The target is an NAD(P)H azoreductase from Bacilli: MNVLVIGANGKIGKQLVKLLSESGEHTPTAMIRDEKQKPDFEEMGAKTAVADLEDRTEALAAAMDGMDAVVFTAGSGGHTGPDKTLLIDLDGAAKAVEAASQKGISRFLMVSAIGADDRGRWSDQIRPYFVAKHHADNILRESGLDYTIVRPGLLLDEAGTGRISAAEHLEPGGVPREDVARVLFESLRTENTRNRSFDVVSGETPVSDALEKL

The starting design is a 91-residue minibinder: MLTFVKEKETKSFIVNLWEVDFIKDNTVVNKVEYKNKETGEEYATAFIVLFDKDGKTKVGWSPASEGDGSDDDPTDEEANQLRDVVAEAYE

Structure prediction before any mutation:
């Protein structure tokens, strides 16, 4: 499949682009804001599309030409303010969903967060991010697209194990970013992930097996 | 409620660490304010500390705060400096 990765320069996004490129089954296009990032992705064997999530929907739709699927891994980052969270995590996702619909691209995967569906779990310091993810999740679920919503736990700077727990609701836990990228990669070919929202933490089950058992 | 924990100088930053509150019995959110010593630019982020049932801790980024890898995002080395300040507070 031709797969557009939005947020490709993030840590999860880079690992996903690498998995897609190395698979021989997919052709990744990395959506990047800065042309300086282009050589790094071309060395990975990915195509690039320069676009900004804060731009108009039409610019995002142009980046989707010829794509079979979209994976949205973008976020504003913890170092930015709530205004960027609104523009990237919420409105960026909403416009990406709209652009995919306009281009007739039905397969849409998105990275959310464990607890985005439970307001009781939202600490005040991270509440704007949960508000954005909660509503972005709802926009995607209600879009009519063939979605998968992955809600990882605490993102760890550890090597991936290739083993997870996945379910619609899990207790909080950690998960290496590499294993989140593996979940996104495997979801592209796993029918049981279609039109599902689920939590992911480290566990004992190989990723493909955990996704088949949802 | 914010509770000041410490100020720490790292290789790249002056870091001010605050404890915010528990999300659940086994997790705590930290506000991390950090200033780049060379540029003077100031930032804030959040870390989450997870305590497992054996009392061991893990420190990581909230998935809601994961950036897209722009020039403003910390490098891996810079992120490790911030994570280590947090981890040290819960040893």
């Amino acid at each position: 499949m031709n797969v557009l990765v939005i947020g490709a320069n993030g840590k999860i996004g880079k690992q996903l682009v690498k998995l897609l490129s190395e698979s021989g089954e997919h052709t990744p296009t990395a959506m990047i804001r800065d042309e300086k990032q282009k050589p790094d992705f071309e060395e990975m064997g990915a195509k690039t599309a320069v676009a900004d999530l804060e731009d108009r929907t039409e610019a995002l739709a142009a980046a989707m030409d010829g794509m079979d699927a979209v994976v949205f891994t973008a976020g504003s980052g913890g170092h930015t303010g709530p205004d960027k969270t609104l523009l990237i995590d919420l409105d960026g996702a909403a416009k990406a969903v709209e652009a995919a619909s306009q281009k007739g691209i039905s397969r849409f995967l998105m990275v959310s967060a464990i607890g985005a569906d439970d307001r009781g779990r939202w600490s005040d310091q991270i509440r704007p991010y949960f508000v954005a993810k909660h509503h972005a999740d709802n926009i995607l679920r209600e879009s009519g697209l063939d979605y998968t919503i992955v809600r990882p736990g605490l993102l760890l700077d550890e090597a991936g194990t290739g083993r997870i727990s996945a379910a619609e609701h899990l207790e909080p836990g950690g998960v290496p970013r590499e294993d989140v990228a593996r979940v996104l990669f495997e979801s592209l070919r796993t029918e049981n992930t279609r039109n599902r929202s689920f939590d992911v933490v480290s566990g004992e089950t190989p990723v493909s097996d955990a996704l088949e058992k949802l | 409620m914010l509770t000041f924990v410490k100020e720490k100088e790292t290789k790249s930053f002056i870091v001010n660490l605050w404890e915010v509150d528990f999300i659940k019995d086994n997790t705590v959110v930290n506000k991390v304010e950090y200033k780049n010593k060379e540029t003077g630019e100031e930032y804030a982020t959040a870390f989450i500390v997870l305590f497992d049932k054996d009392g061991k801790t893990k420190v990581g980024w909230s998935p809601a705060s994961e950036g897209d890898g722009s020039d403003d995002d910390p490098t891996d080395e810079e992120a490790n400096q911030l994570r280590d300040v947090v981890a040290e507070a819960y040893e």

The site is mostly loops. Binder strands 4 and 5 lie against target Leu154 to Leu156, and the long loop that follows reaches the target's glycine-rich stretch from Gly75 to His79. Acidic binder side chains pair with target Lys11, Arg33 and Arg177, while binder strand 2 and the loop after it meet target Arg121 to Gln125. Every structure and effect described here is computed, not measured. Each candidate is compared with the baseline, the best design up to that point.

The predicted affinity of the E66R variant, set against the starting design, comes out behind. Glu66, in the binder's long loop, rests on target Leu155 and forms a salt bridge with Arg177. Arginine yields no reliable pose, plausibly because it brings two positive charges together.

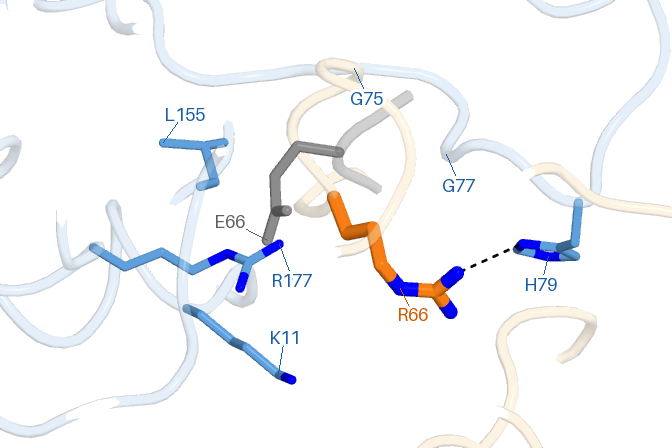
E66R near target Leu155 and Arg177, with the old side chain gray, the new one orange and target residues blue. Dashes in these pictures mark polar contacts in a single prediction; the text counts only contacts that most of the models share.

For V20D, the call is that predicted binding is up. Val20, on binder strand 2, lies against target Gln125. Aspartate keeps that contact and adds a hydrogen bond, which probably suits the glutamine amide better. Binder Leu2 also comes against this glutamine, and V20D joins the baseline.

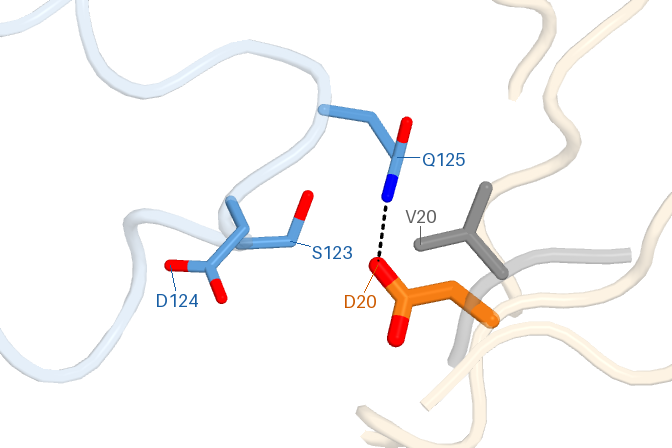
V20D beside target Ser123, Asp124 and Gln125.

With Y43R, the binder's modelled hold on the target is essentially unchanged. On strand 4, tyrosine and arginine both lean on target His79, so the ring seems dispensable. The baseline keeps tyrosine.

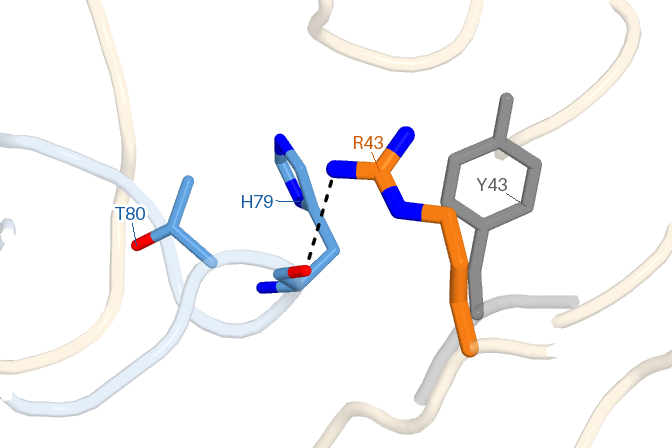
Y43R beside target His79 and Thr80.

Swap in D68L and the design is expected to bind much like the baseline, which stands. The binder loop gives up a salt bridge to target Arg33, while leucine settles against target Ala74, Gly75 and Ile88. The new packing may offset the lost charge pair.

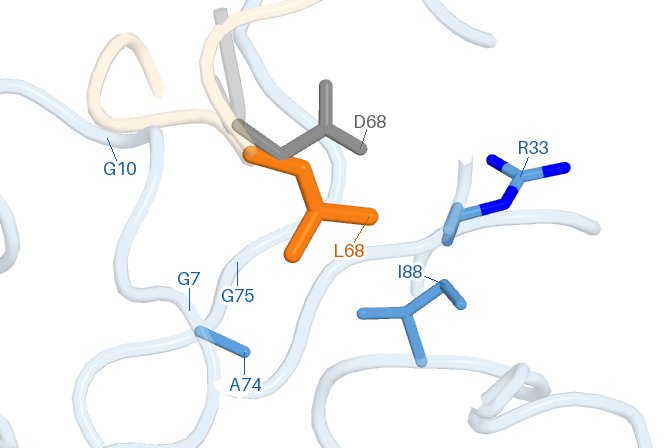
D68L among target Arg33, Ala74, Gly75 and Ile88.

The computed affinity of W61G comes out far behind the baseline. Trp61, on binder strand 5, shares a backbone hydrogen bond with target Leu155, and the variant cannot be placed with confidence. Glycine could make that bond too, so lost bulk or a floppier strand is the likelier cause.

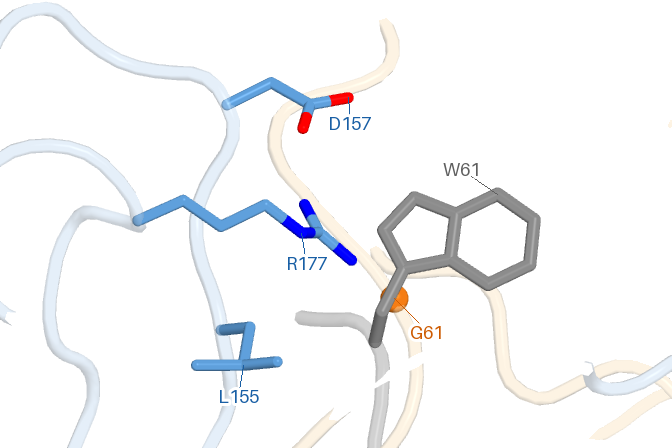
W61G near target Leu155, Asp157 and Arg177.

The prediction for I48K+R83L is that binding is flat, and neither is kept. Lysine on binder strand 4 preserves isoleucine's contact with target Leu154, presumably through its methylenes. Leucine in the binder helix abandons a salt bridge to target Asp157, which appears expendable in this combination.

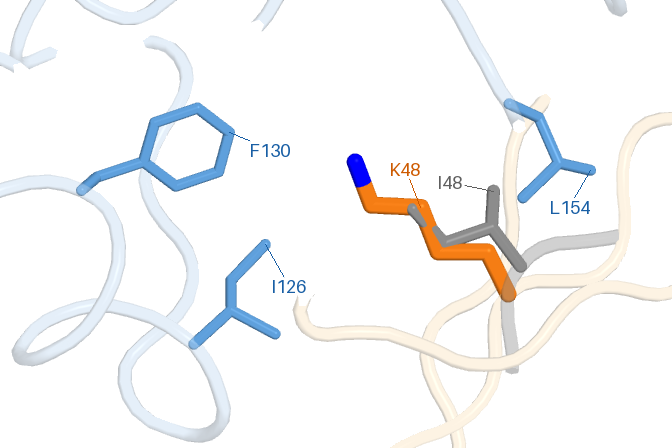
I48K near target Ile126, Phe130 and Leu154.

With A64G, the predicted hold loosens. Ala64 in the binder loop sits against target Tyr129, whereas glycine only grazes target Gly75 to Gly77 and Asp89. Removing the methyl probably costs both packing and loop stiffness.

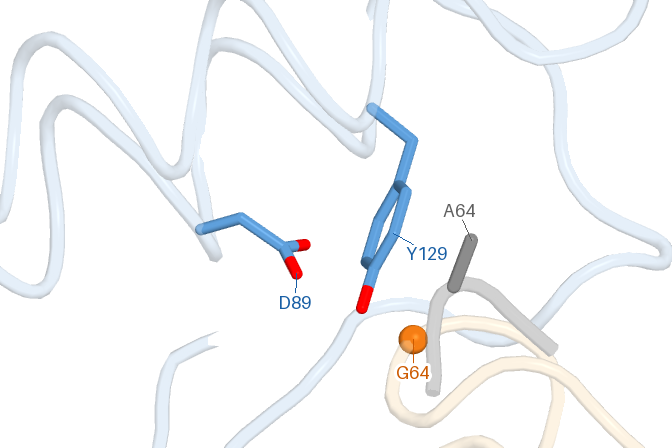
A64G beside target Asp89 and Tyr129.

Swap in L2F+P63I and the result is a weaker predicted binder. Phenylalanine on strand 1 still meets target Gln125, and isoleucine in the loop adds target Val111 and Leu155 to proline's contacts with Ala113 and Tyr129. However, binder Asp20 loses its hydrogen bond to Gln125. Either substitution could be responsible.

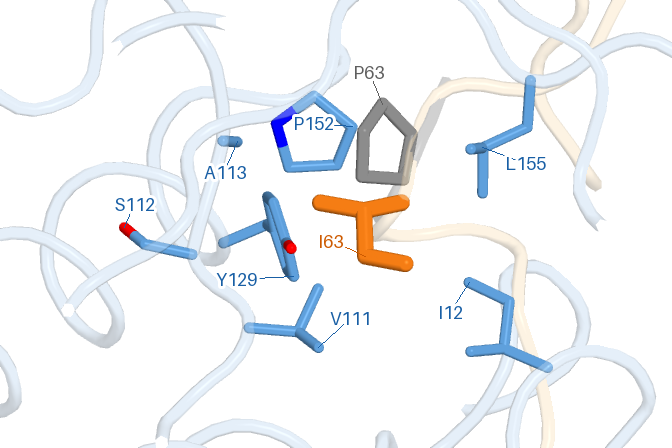
P63I among target Val111, Ala113, Tyr129 and Leu155.

In modelled affinity, G60S+E66P falls far behind the baseline. Gly60, on binder strand 5, only brushes target Leu154 to Leu156, while binder Glu66 bonds to the backbone of target Gly77 and pairs with Arg177. No trustworthy pose emerges. Proline lacks both the charge and a backbone NH, though the serine may also contribute.

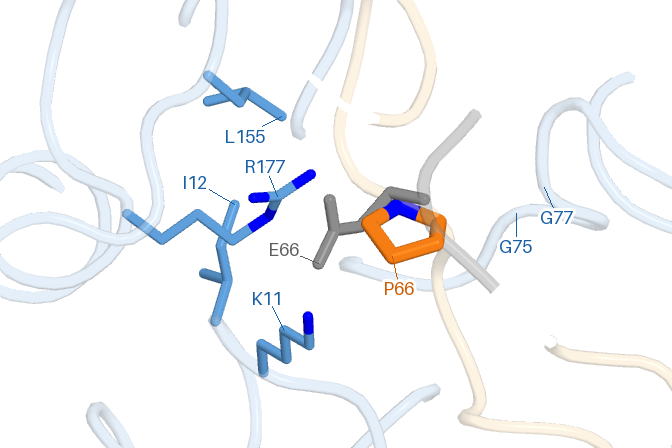
E66P near target Gly77, Leu155 and Arg177.

For D25K, predicted binding is sharply down. Binder loop residue Asp25 touches target Pro172 and forms a salt bridge with Arg121, with Glu171 nearby. Lysine might have suited that glutamate, but it gives no dependable pose, suggesting that the arginine matters more.

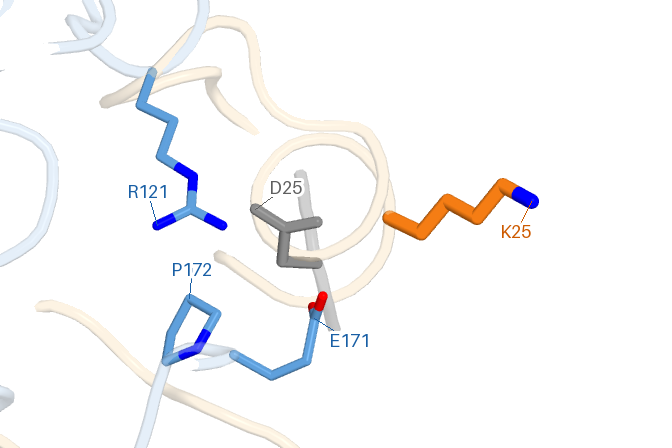
D25K laid onto the earlier design's pose, near target Arg121, Glu171 and Pro172.

With F22E, the computed hold tightens. Phe22, in the same binder loop, lies against target Arg121 and Ser123. Glutamate instead accepts a hydrogen bond from the backbone of target Asp124, which apparently outweighs having two acids close together. F22E is carried forward.

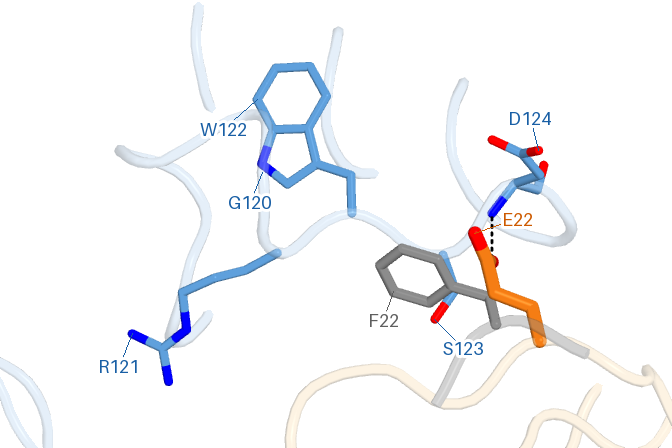
F22E beside target Arg121, Ser123 and Asp124.

Bring in S70Q+D73M and the design is expected to bind more weakly. In the binder's long loop, glutamine turns a glancing contact with target Arg33 into a hydrogen bond, but methionine loses aspartate's hydrogen bond to target His79. That loss may dominate, although the substitutions are not tested separately.

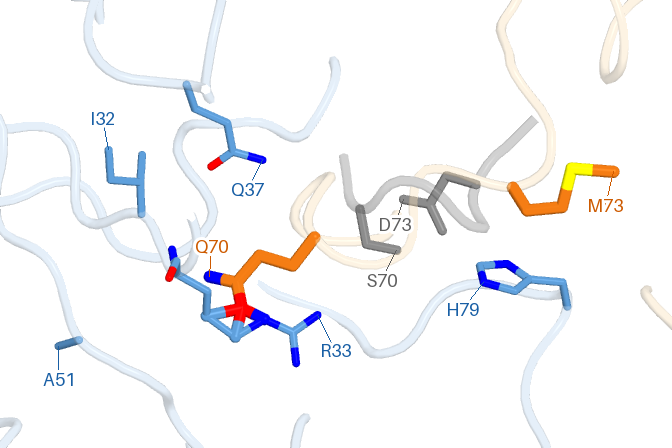
S70Q+D73M near target Arg33 and His79.

The predicted affinity of E66D comes out about even with the baseline, which keeps glutamate. The shorter acid loses hydrogen bonds to the backbone of target Lys11 and Ile12 but retains the Leu155 contact and the Arg177 salt bridge. Taken with the arginine and proline variants, this suggests that charge matters more here than reach.

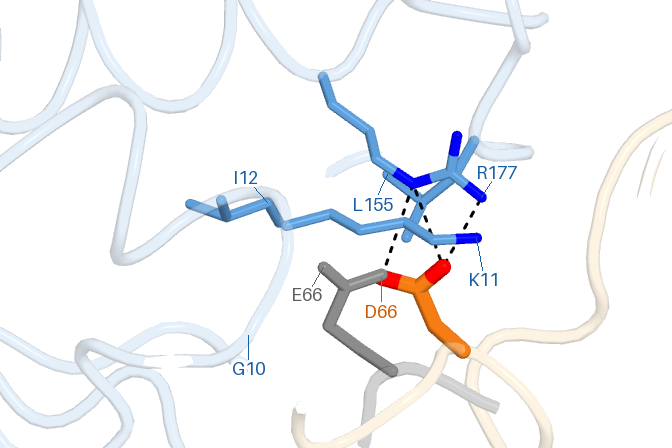
E66D among target Lys11, Ile12, Leu155 and Arg177.

The call for V29H+G69W is that modelled binding is down. Histidine on binder strand 3 trades valine's contact with target Gln125 for Ser123 and Ile126. Tryptophan in the loop packs widely, reaching target Arg33, Leu53 and Ile88, but glycine's backbone bonds to target Asn9 and Gln37 disappear. Binder Asp68 and Asp73 also lose their bonds to target Arg33 and His79, so the bulk may displace the loop.

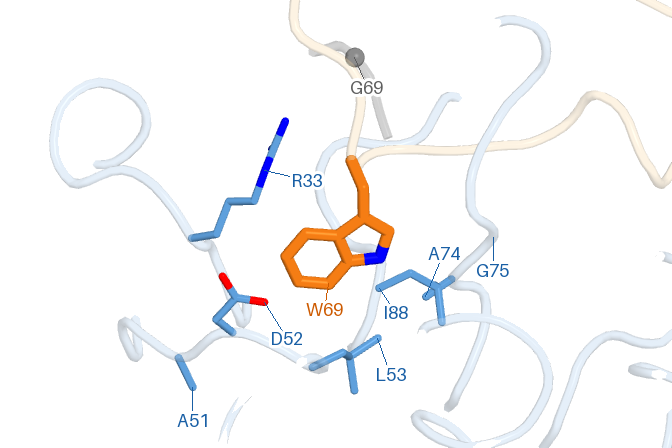
G69W, with the old binder laid onto the new pose, near target Arg33, Leu53 and Ile88.

With V29A+A44L, the predicted hold loosens greatly. Alanine all but loses valine's contact with target Gln125, and leucine on strand 4 only skims target Gly78 and His79, as its predecessor does. Binder Glu22 also loses its bond to target Asp124. These modest changes do not readily explain so large a drop.

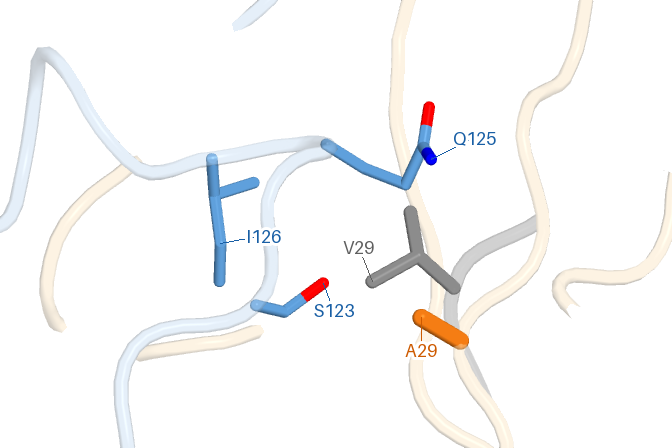
V29A beside target Ser123, Gln125 and Ile126.

Swap Y43R into the current baseline and expected binding stays about the same. Binder Tyr43 now has no consistent target contact, and arginine scarcely reaches target His79, so there seems little to gain or lose. The baseline stands.

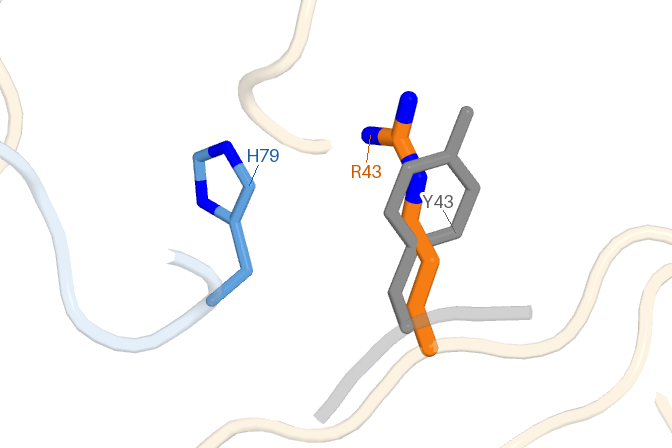
Y43R beside target His79.

The computed affinity of Y43R+A79L comes out ahead, and both enter the baseline. Since Y43R alone is neutral, the leucine in the binder helix seems to make the difference, by itself or with Arg43. Yet it only grazes target Lys11, as alanine does, and binder Arg43 remains marginal. The effect may be indirect: binder Trp61 exchanges its backbone bond to target Leu155 for packing against Lys11, and binder Ala64 gains target Ile126.

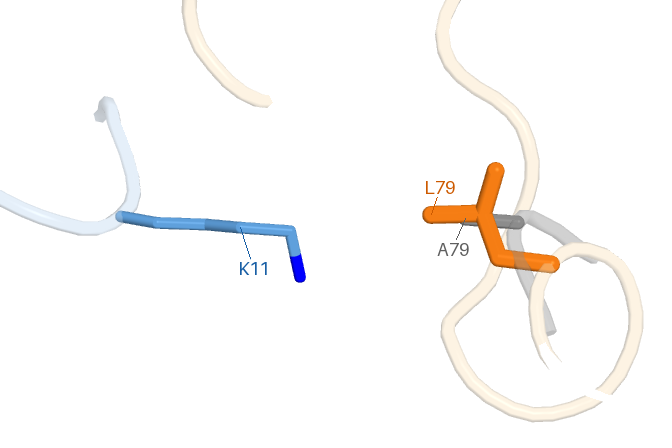
A79L beside target Lys11.

For L2Y+E22Q, predicted binding is down. Tyrosine adds a hydrogen bond to target Gln125, and glutamine swaps a bond to target Ser123 for an extra one to Asp124. Farther off, binder Pro63 and Ala64 lose contact with target Tyr129 and Ile126, respectively. That lost packing may outweigh the new bonds, but neither substitution can be singled out.

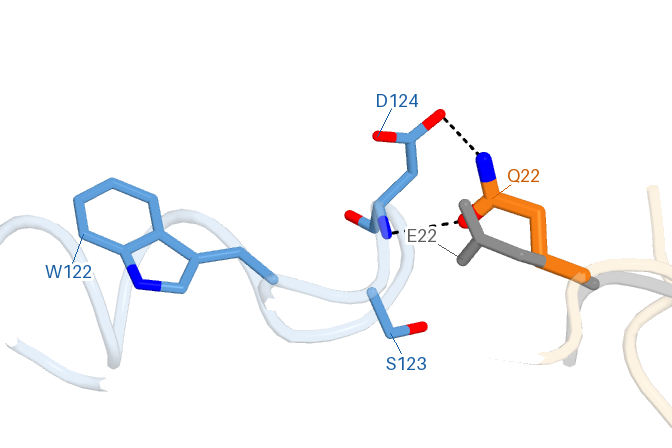
E22Q beside target Trp122, Ser123 and Asp124.

The best design carries V20D+F22E+Y43R+A79L, has a confidently modelled interface, and is predicted to bind far better than the start: MLTFVKEKETKSFIVNLWEDDEIKDNTVVNKVEYKNKETGEERATAFIVLFDKDGKTKVGWSPASEGDGSDDDPTDEELNQLRDVVAEAYE

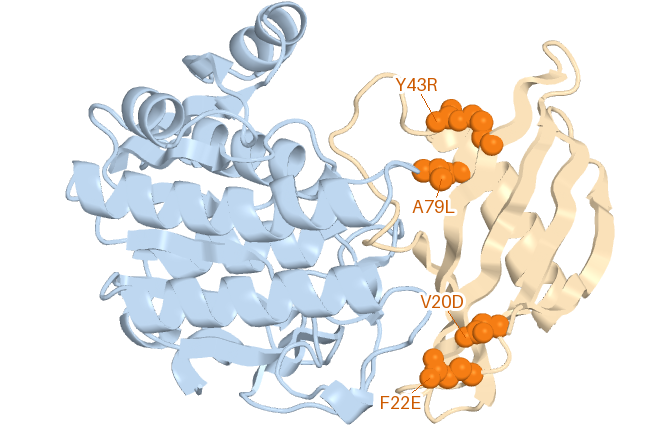
The final complex, with the target pale blue, the binder pale orange and the side chains that differ from the start as orange spheres.

For this target, the predictions favor well-placed acids. Binder positions 20 and 22 do best with carboxylates that hydrogen-bond to the target loop from Ser123 to Gln125. Position 25 calls for an acid facing target Arg121, and position 66 accepts either glutamate or aspartate opposite target Arg177. Around these, the predictions favor binder Trp61, the small methyl of Ala64 against target Tyr129, and Leu79 in the company of Arg43. Paired substitutions suggest, less firmly, keeping binder Val29, Pro63, Gly69 and Asp73, while positions 43, 48, 68 and 83 tolerate the replacements tried.

The changes to avoid are charge reversal at binder position 25 or 66 and glycine at 61 or 64. Extra bulk in the long loop also deserves caution, since the candidates that gain packing at 63 or 69 lose polar contacts elsewhere and are predicted to bind more weakly.